A phenylalanine on a helix of the target, flanked by tyrosines and glutamates, is the landmark of this site. The target is CsgE, a curli assembly and transport protein from Salinibacter ruber, and the binder is a nanobody. Every structure and change in binding here comes from a prediction model, not from the lab.

Target sequence: MKKGISVAGLIIDRTHSVIGRDFQDAFNDHWTEPEGVSSFTIRIDEQPLPQFGSKIQVSVEGTTLFQAQLRPEYQRIRKAARQAAARTRYYLQEFYEPREVY

Starting nanobody: DVQLVESGGGVVQPGGSLRLSCVASGYSVKNLLMGWYRQAPGKEREKVAHIDPGGKLIYADSAKGRFTISRDESKNTVYLQMNSLRPEDTAAYYCRAFRPRLFENYWGQGTLVTVSS

Structure prediction before any mutation:
Amino acid sequence: MKKGISVAGLIIDRTHSVIGRDFQDAFNDHWTEPEGVSSFTIRIDEQPLPQFGSKIQVSVEGTTLFQAQLRPEYQRIRKAARQAAARTRYYLQEFYEPREVY
Amino acid sequence: DVQLVESGGGVVQPGGSLRLSCVASGYSVKNLLMGWYRQAPGKEREKVAHIDPGGKLIYADSAKGRFTISRDESKNTVYLQMNSLRPEDTAAYYCRAFRPRLFENYWGQGTLVTVSS
Repeated sequence: MKKGISVAGLIIDRTHSVIGRDFQDAFNDHWTEPEGVSSFTIRIDEQPLPQFGSKIQVSVEGTTLFQAQLRPEYQRIRKAARQAAARTRYYLQEFYEPREVY
Repeated sequence: DVQLVESGGGVVQPGGSLRLSCVASGYSVKNLLMGWYRQAPGKEREKVAHIDPGGKLIYADSAKGRFTISRDESKNTVYLQMNSLRPEDTAAYYCRAFRPRLFENYWGQGTLVTVSS
């Protein structure tokens, strides 16, 4: 049973293209809530790179945890999203302390 | 690459104090997630304390109230001040640096702390 979980974190999706949308969908598919961690905010940002795809960045409150240049290749996008989700979950488990709510 | 050298371990009586130092090279400690871990004989390595680039501190329950992690950017060093030491604090203490953007972990060689009456 998860303990200390009262409020799930927030994922802010700032993607614009099919690359970003596929990434976000795959990220959500692989996402597992970290144990004992709440009140976190995950940002997924996309910067289009004309003719070269997009740069995808995943961060937690200003700390970048994953960054990749992706083309519209579905399997590569899914692999990148799986890695990003795993890194983000690990970071939250190891290094993140929830903000106090008053 | 980041290299970490711990020092300050030794033998102390229960109730005593020690300050561990971790000197980093290769990167500035202000840009690293730095932490202390410990491993007692026959046990798994466990988290003791962390400090992130913004100065946010996190302590394991066993360390709260007794241990203080701090950072001196001018010496590129992270400290663990250990007070009110108990025999169960006996362990090898390791410094860890983590670079979130590159997802890279670095470990020091460790420094031994023995608390015995």

Numbering runs sequentially along each chain, without an antibody scheme. Swaps are always in the binder, and each trial is compared with the incumbent, the best design so far.

## Position 33

Leu33 in CDR1 rests against that landmark, target Phe95. Is Leu33 to Ile tolerated without loss of predicted affinity?

Yes, and predicted affinity even improves, so this becomes the incumbent. Ile33 still meets Phe95. The contacts do not explain the gain, though branching nearer the backbone may fit the ring better.

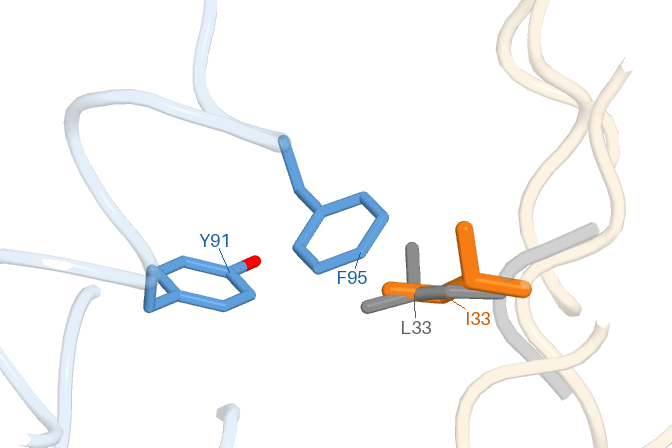
Leu33 to Ile near target Tyr91 and Phe95, with the old side chain gray, the new one orange and the target's residues blue. Only one of the repeated predictions is pictured each time, with dashes for its possible hydrogen bonds; the description keeps to bonds found in a majority of the models.

## Positions 58 and 98

Ile58 in CDR2 lies against target Glu97, and Phe98 in CDR3 against target Phe95. True or false: would Ile58 to Asp with Phe98 to Gln cost predicted binding?

True, and heavily; both swaps are dropped. The model finds no reliable placement. Asp may repel Glu97 and Gln gives up an aromatic ring, but their effects cannot be separated.

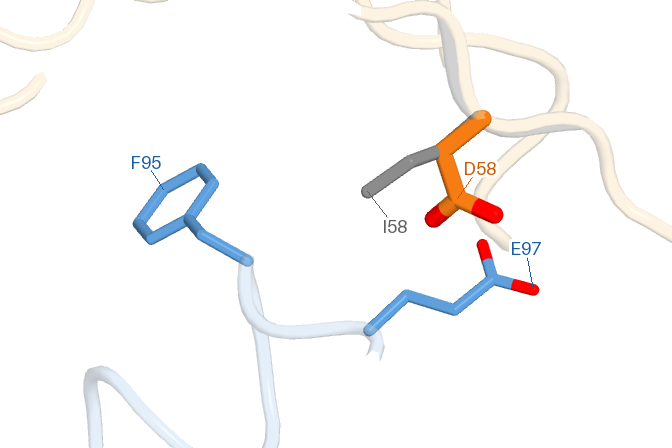
Ile58 to Asp, overlaid on the incumbent's pose, with target Phe95 and Glu97.

## Positions 33 and 101

Ile33 touches target Phe95, while Arg101 in CDR3 pairs backbones with target Thr64 and hydrogen-bonds to Gln67. Does Ile33 to Leu with Arg101 to Thr improve predicted binding?

No, it makes it worse, and the incumbent stays. Leu33 keeps its contact, but Thr101 only grazes Thr64. Undoing the earlier gain probably contributes, and threonine may cover the strand poorly.

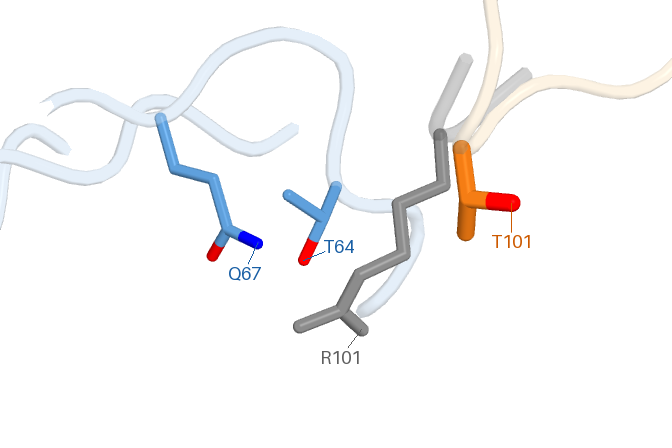
Arg101 to Thr beside target Thr64 and Gln67.

## Positions 50, 58, 100 and 105

His50, Ile58 and Pro100 contact target Phe95, Glu97 and Thr63 respectively, and Asn105 brushes target Tyr90. Are His50 to Val, Ile58 to His, Pro100 to Asn and Asn105 to Met together favourable or unfavourable?

Strongly unfavourable, the model predicts, and none is kept. No dependable complex emerges to explain why. Removing a ring beside Phe95 or loosening CDR3 could each matter.

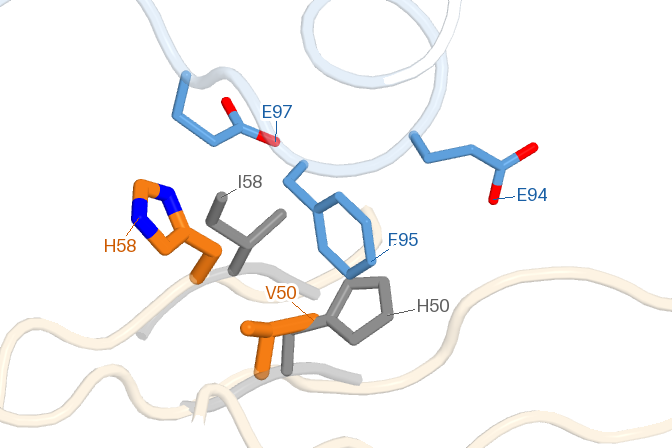
Ile58 to His and His50 to Val near target Glu94, Phe95 and Glu97.

## Position 101

Arg101 makes its hydrogen bonds with target Thr64 and Gln67. Will Arg101 to Leu let the binder engage the target more strongly?

No, about as strongly in the prediction, so Arg stays. Leu101 settles against target Phe66 and Gln67, and its backbone bonds to target Arg87. Nonpolar packing and the new bond apparently offset what is lost, suggesting that the charge is dispensable.

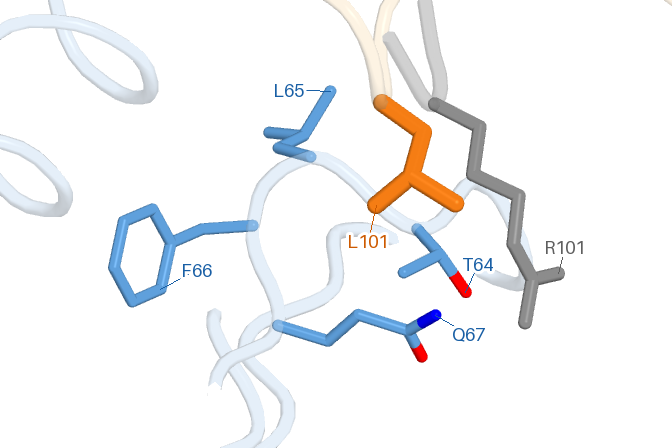
Arg101 to Leu along target Thr64, Leu65, Phe66 and Gln67.

## Position 98

Phe98 sits against target Phe95. Is Phe98 to Leu tolerated without loss of predicted affinity?

No, predicted affinity falls sharply, and Phe stays. Leu98 still reaches Phe95, but binder Arg101 loses its backbone pairing with target Thr64. Hydrophobicity alone seems insufficient: the flat ring may both fit the helix and hold CDR3 in position.

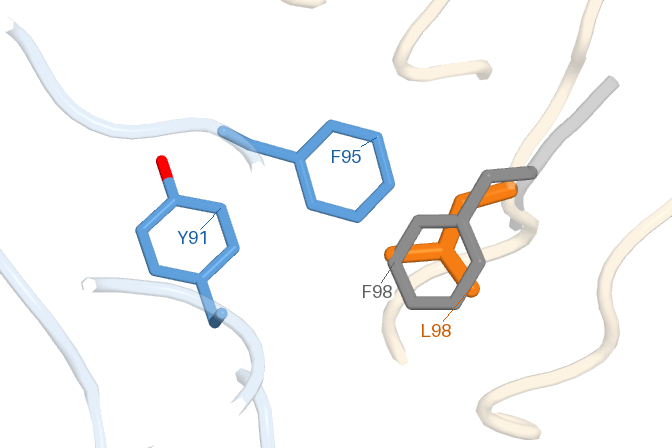
Phe98 to Leu near target Tyr91 and Phe95.

## Positions 58, 98, 103 and 105

Ile58 touches target Glu97, Phe98 target Phe95, and Phe103 target Arg87 and Tyr90, which Asn105 also skims. True or false: would Ile58 to Tyr, Phe98 to Leu, Phe103 to Asp and Asn105 to Pro cost predicted binding?

True, much is lost, and the set is discarded. The binder has no convincing docked position. Leu98 is damaging on its own, so this says little about the other swaps.

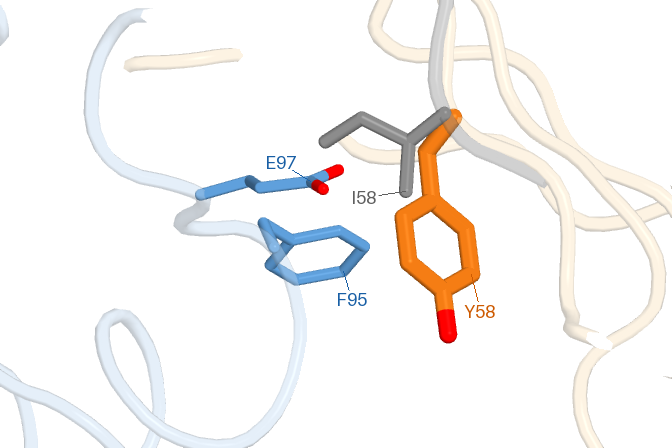
Ile58 to Tyr, superimposed on the incumbent's pose, with target Phe95 and Glu97.

## Positions 33, 58, 100 and 101

Ile33, Ile58, Pro100 and Arg101 meet target Phe95, Glu97, Thr63 and the Thr64–Gln67 stretch respectively. Does combining Ile33 to Val, Ile58 to Leu, Pro100 to Arg and Arg101 to Leu improve predicted binding?

No, it weakens it, and the incumbent holds. Leu58 adds target Tyr96 and Arg100 adds target Leu65 and Tyr91, but binder Tyr37 loses its hydrogen bond to target Glu94. Wider contact need not mean better fit; losing proline's rigidity is one possible cause.

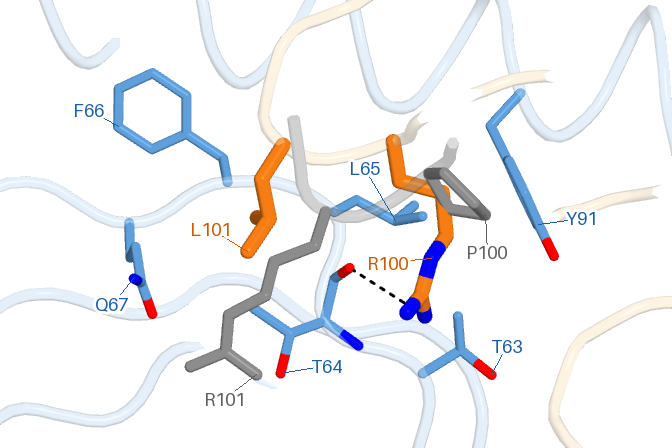
Arg101 to Leu and Pro100 to Arg beside target Thr63 through Gln67 and Tyr91.

## Positions 58, 96, 98 and 101

Binder Arg96 forms a salt bridge with target Glu94, hydrogen-bonds to Tyr90 and leans on Phe95. Ile58, Phe98 and Arg101 touch target Glu97, Phe95 and Thr64 respectively. Are Ile58 to Arg, Arg96 to Lys, Phe98 to Tyr and Arg101 to Ser favourable or unfavourable?

Very unfavourable in the model, and all are rejected. Lys96 keeps only the Tyr90 bond, Ser101 scarcely reaches the target, and Arg58 makes no salt bridge. Tyr98 does pack against Tyr90 and Phe95. The weakened hold on Glu94 is a plausible, unisolated cause.

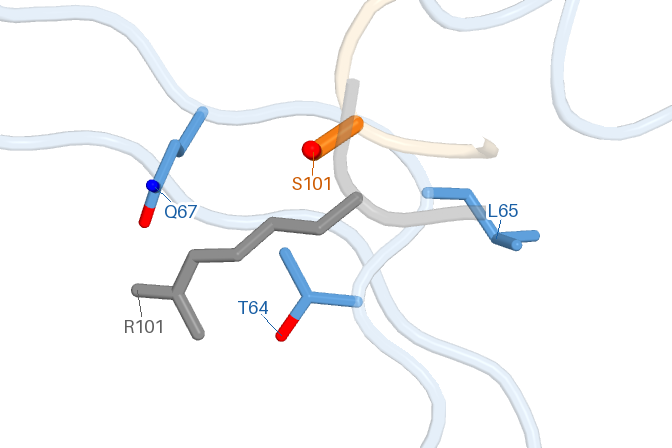
Arg101 to Ser near target Thr64, Leu65 and Gln67.

## Positions 52 and 101

Asp52 in CDR2 has no lasting target contact, while Arg101 bonds to target Thr64 and Gln67. Will Asp52 to Leu with Arg101 to Val let the binder engage more strongly?

Yes, more strongly by prediction, and both enter the incumbent. Leu52 lightly touches target Tyr91 and Phe95. Val101 lies on Thr64 and Gln67, with a backbone bond to target Arg87, and binder Lys56 gains a salt bridge to target Glu97. Removing an acid near this aromatic, acidic surface may help, though neither swap is tested alone.

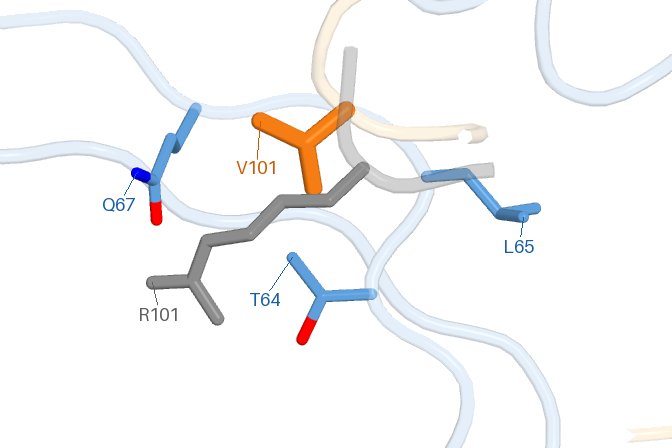
Arg101 to Val beside target Thr64, Leu65 and Gln67.

## Positions 50, 52, 96 and 98

His50, Arg96 and Phe98 surround target Phe95, Leu52 grazes it, and Arg96 also holds target Glu94 and Tyr90. Are His50 to Asn, Leu52 to Tyr, Arg96 to Gly and Phe98 to Tyr tolerated without loss of predicted affinity?

No, the predicted loss is large, and nothing carries forward. The model cannot place the binder with confidence. Glycine cannot make the salt bridge, and much of the pocket around Phe95 changes at once.

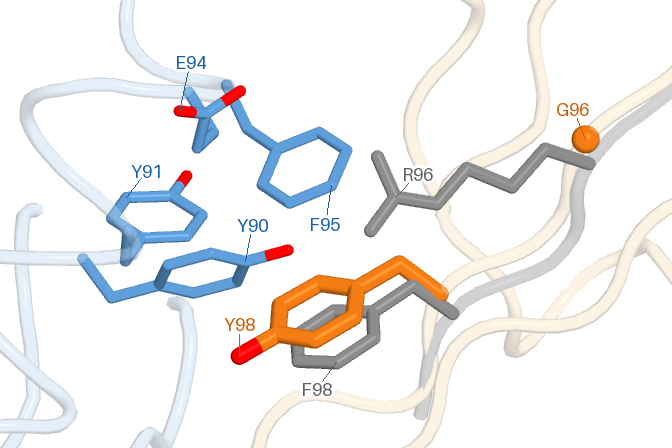
Phe98 to Tyr and Arg96 to Gly near target Tyr90, Tyr91, Glu94 and Phe95.

## Position 58

Ile58 rests on target Glu97. True or false: would Ile58 to Asn cost predicted binding?

True, some is lost, and Ile remains. Asn58 hydrogen-bonds to Glu97, but binder Lys56 loses its salt bridge there, and binder Lys47 its bond to the backbone of target Gln93. The new bond apparently fails to repay those it disturbs.

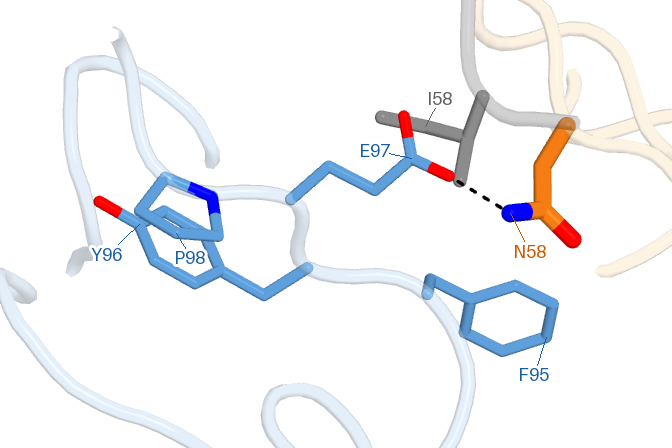
Ile58 to Asn beside target Phe95, Tyr96, Glu97 and Pro98.

## Positions 33, 54, 56 and 101

Ile33 contacts target Tyr91 and Phe95, Gly54 has no steady partner, Lys56 pairs with target Glu97, and Val101 covers target Thr64 and Gln67. Does combining Ile33 to Val, Gly54 to Ser, Lys56 to Arg and Val101 to Leu improve predicted binding?

Yes, and all four join the incumbent. Ser54 hydrogen-bonds to target Glu61, while Arg56 forms a salt bridge with it and packs on target Tyr96. Val33 keeps both aromatic partners, and Leu101 reaches target Phe66. The new anchor at Glu61 is a likely reason, but credit belongs to the set.

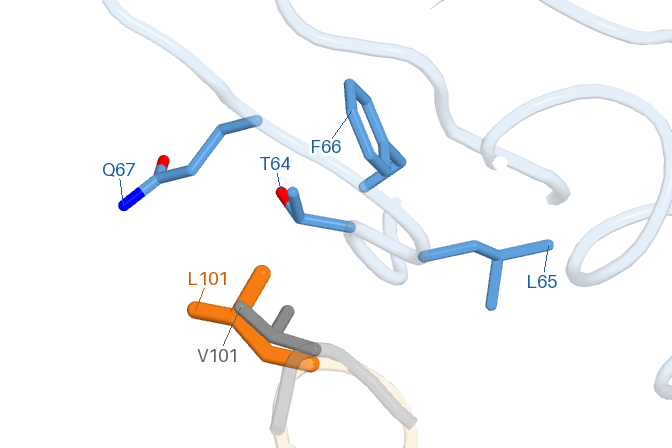
Val101 to Leu along target Thr64, Leu65, Phe66 and Gln67.

## Position 52

Leu52 now nestles against target Phe95 and Tyr96. Is Leu52 to Tyr favourable or unfavourable?

Markedly unfavourable in the prediction, so Leu stays. Tyr52 bonds to the backbone of Phe95 but leaves Tyr96, and binder Ser54 and Pro53 lose their respective bond to target Glu61 and contact with target Thr63. The larger ring probably pushes CDR2 out of place.

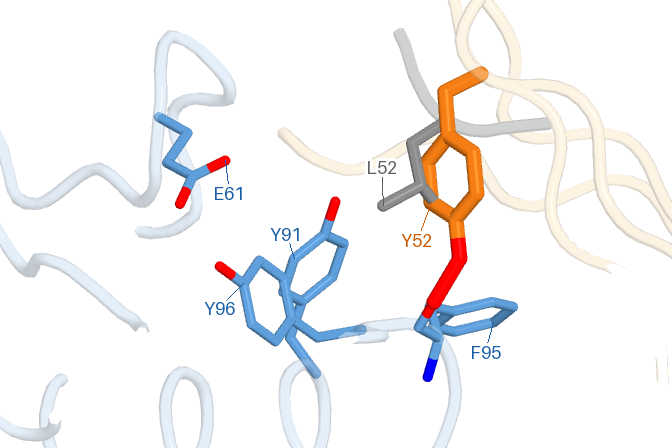
Leu52 to Tyr among target Glu61, Tyr91, Phe95 and Tyr96.

## Positions 56, 98, 100 and 103

Arg56 holds target Glu61 and Tyr96. Phe98 meets target Tyr90 and Phe95, Pro100 target Thr63, Leu65 and Tyr91, and Phe103 target Arg87 and Tyr90. Will Arg56 to Ile, Phe98 to Ile, Pro100 to Tyr and Phe103 to Trp strengthen engagement?

No, predicted engagement is far weaker, and the incumbent stands. No trustworthy pose appears. A salt bridge and the ring at 98 go while two larger rings arrive, and any of these could be responsible.

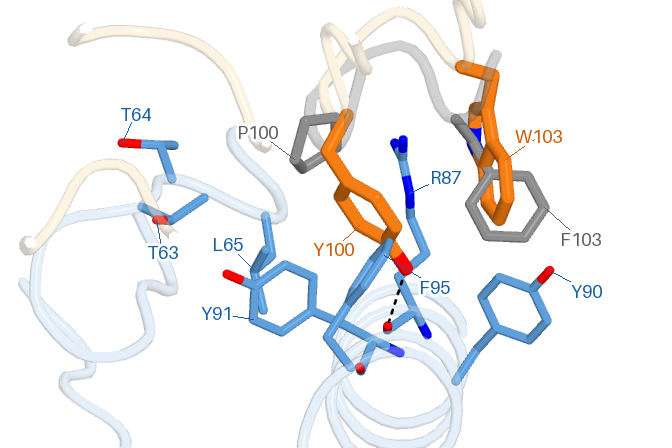
Pro100 to Tyr and Phe103 to Trp near target Thr63 through Leu65, Arg87, Tyr90, Tyr91 and Phe95.

## Positions 50, 53, 96 and 98

Pro53 touches target Thr63. His50, Arg96 and Phe98 enclose target Phe95, with Arg96 also bound to target Glu94 and Tyr90. Are His50 to Leu, Pro53 to His, Arg96 to Asn and Phe98 to Val tolerated?

No, predicted affinity drops steeply, and none is retained. The binder's placement becomes uncertain. Shorter residues at 96 and 98 probably leave the helix poorly covered.

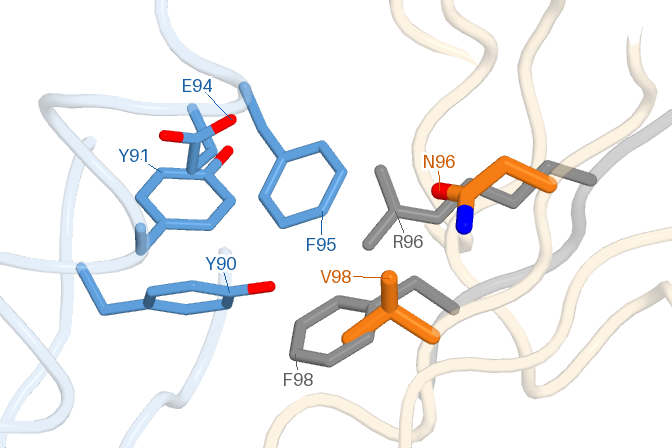
Arg96 to Asn and Phe98 to Val near target Tyr90, Tyr91, Glu94 and Phe95.

## Positions 33 and 105

Val33 lies against target Tyr91 and Phe95, and Asn105 only skims target Tyr90. True or false: would Val33 to Thr with Asn105 to Gly cost predicted binding?

True, it declines, and both are dropped. Thr33 hydrogen-bonds to Tyr91, Gly105 has no stable contact, and binder Ser54 lets go of target Glu61. Despite new bonds from the framework, a hydroxyl among the aromatic rings or a looser CDR3 may shift the fit.

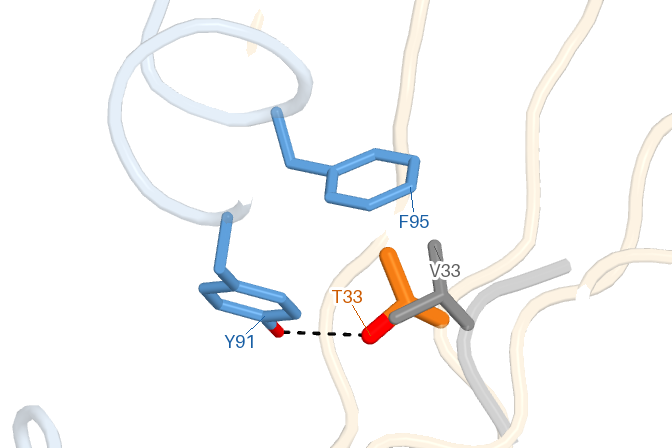
Val33 to Thr beside target Tyr91 and Phe95.

## Position 53

Pro53 sits against target Thr63. Does Pro53 to His improve predicted binding?

No, it makes it worse, and Pro stays. His53 still touches Thr63, but binder Ser54 loses target Glu61 and Val33 loses target Tyr91. Proline probably keeps CDR2 shaped to present its neighbours.

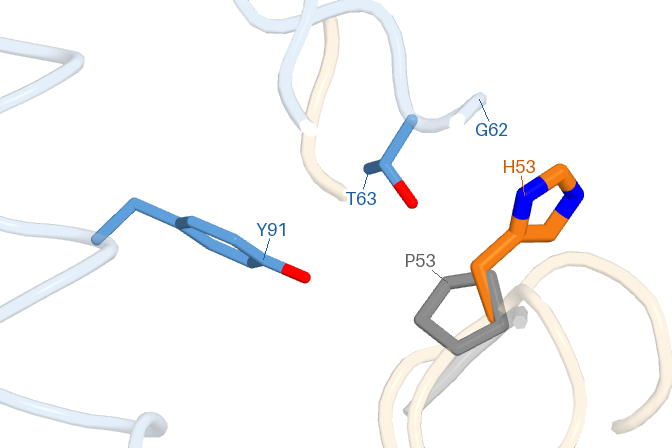
Pro53 to His near target Gly62, Thr63 and Tyr91.

## The design and the site

The best design carries Leu33 to Val, Asp52 to Leu, Gly54 to Ser, Lys56 to Arg and Arg101 to Leu. Its modelled interface is confident, and it is predicted to bind far better than the start.

Final nanobody: DVQLVESGGGVVQPGGSLRLSCVASGYSVKNLVMGWYRQAPGKEREKVAHILPSGRLIYADSAKGRFTISRDESKNTVYLQMNSLRPEDTAAYYCRAFRPLLFENYWGQGTLVTVSS

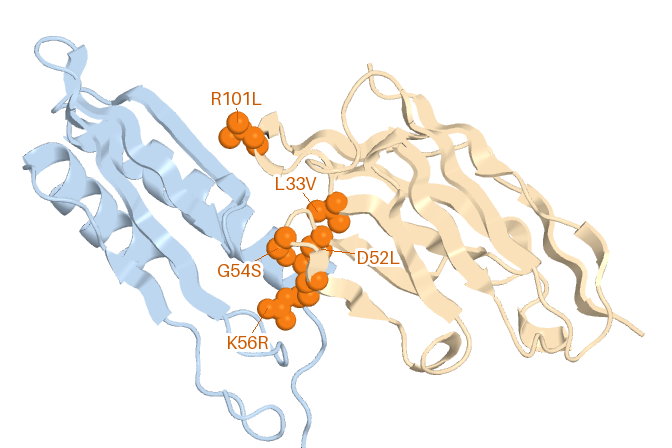
The final complex, with the target pale blue, the binder pale orange and side chains that differ from the start as orange spheres.

The predictions favor enclosing target Phe95 and the nearby tyrosines with Phe at binder position 98, Val or Ile at 33, Leu at 52 and the original His50. They favor Arg96 against target Glu94 and Tyr90, and Ser54 with Arg56 at target Glu61, although these are never tested singly. Along the target's strand, Pro100 and a nonpolar residue at 101 fit well, while Phe103 covers target Arg87 and Tyr90.

They disfavor replacing Phe98, since every variant doing so fares far worse, as well as a bulky ring at 52, His in place of Pro53, and Asn in place of Ile58. Small polar residues at 33 or 101 appear only in weaker combinations. On this surface, a new hydrogen bond is not predicted to help when it unsettles the contacts around it.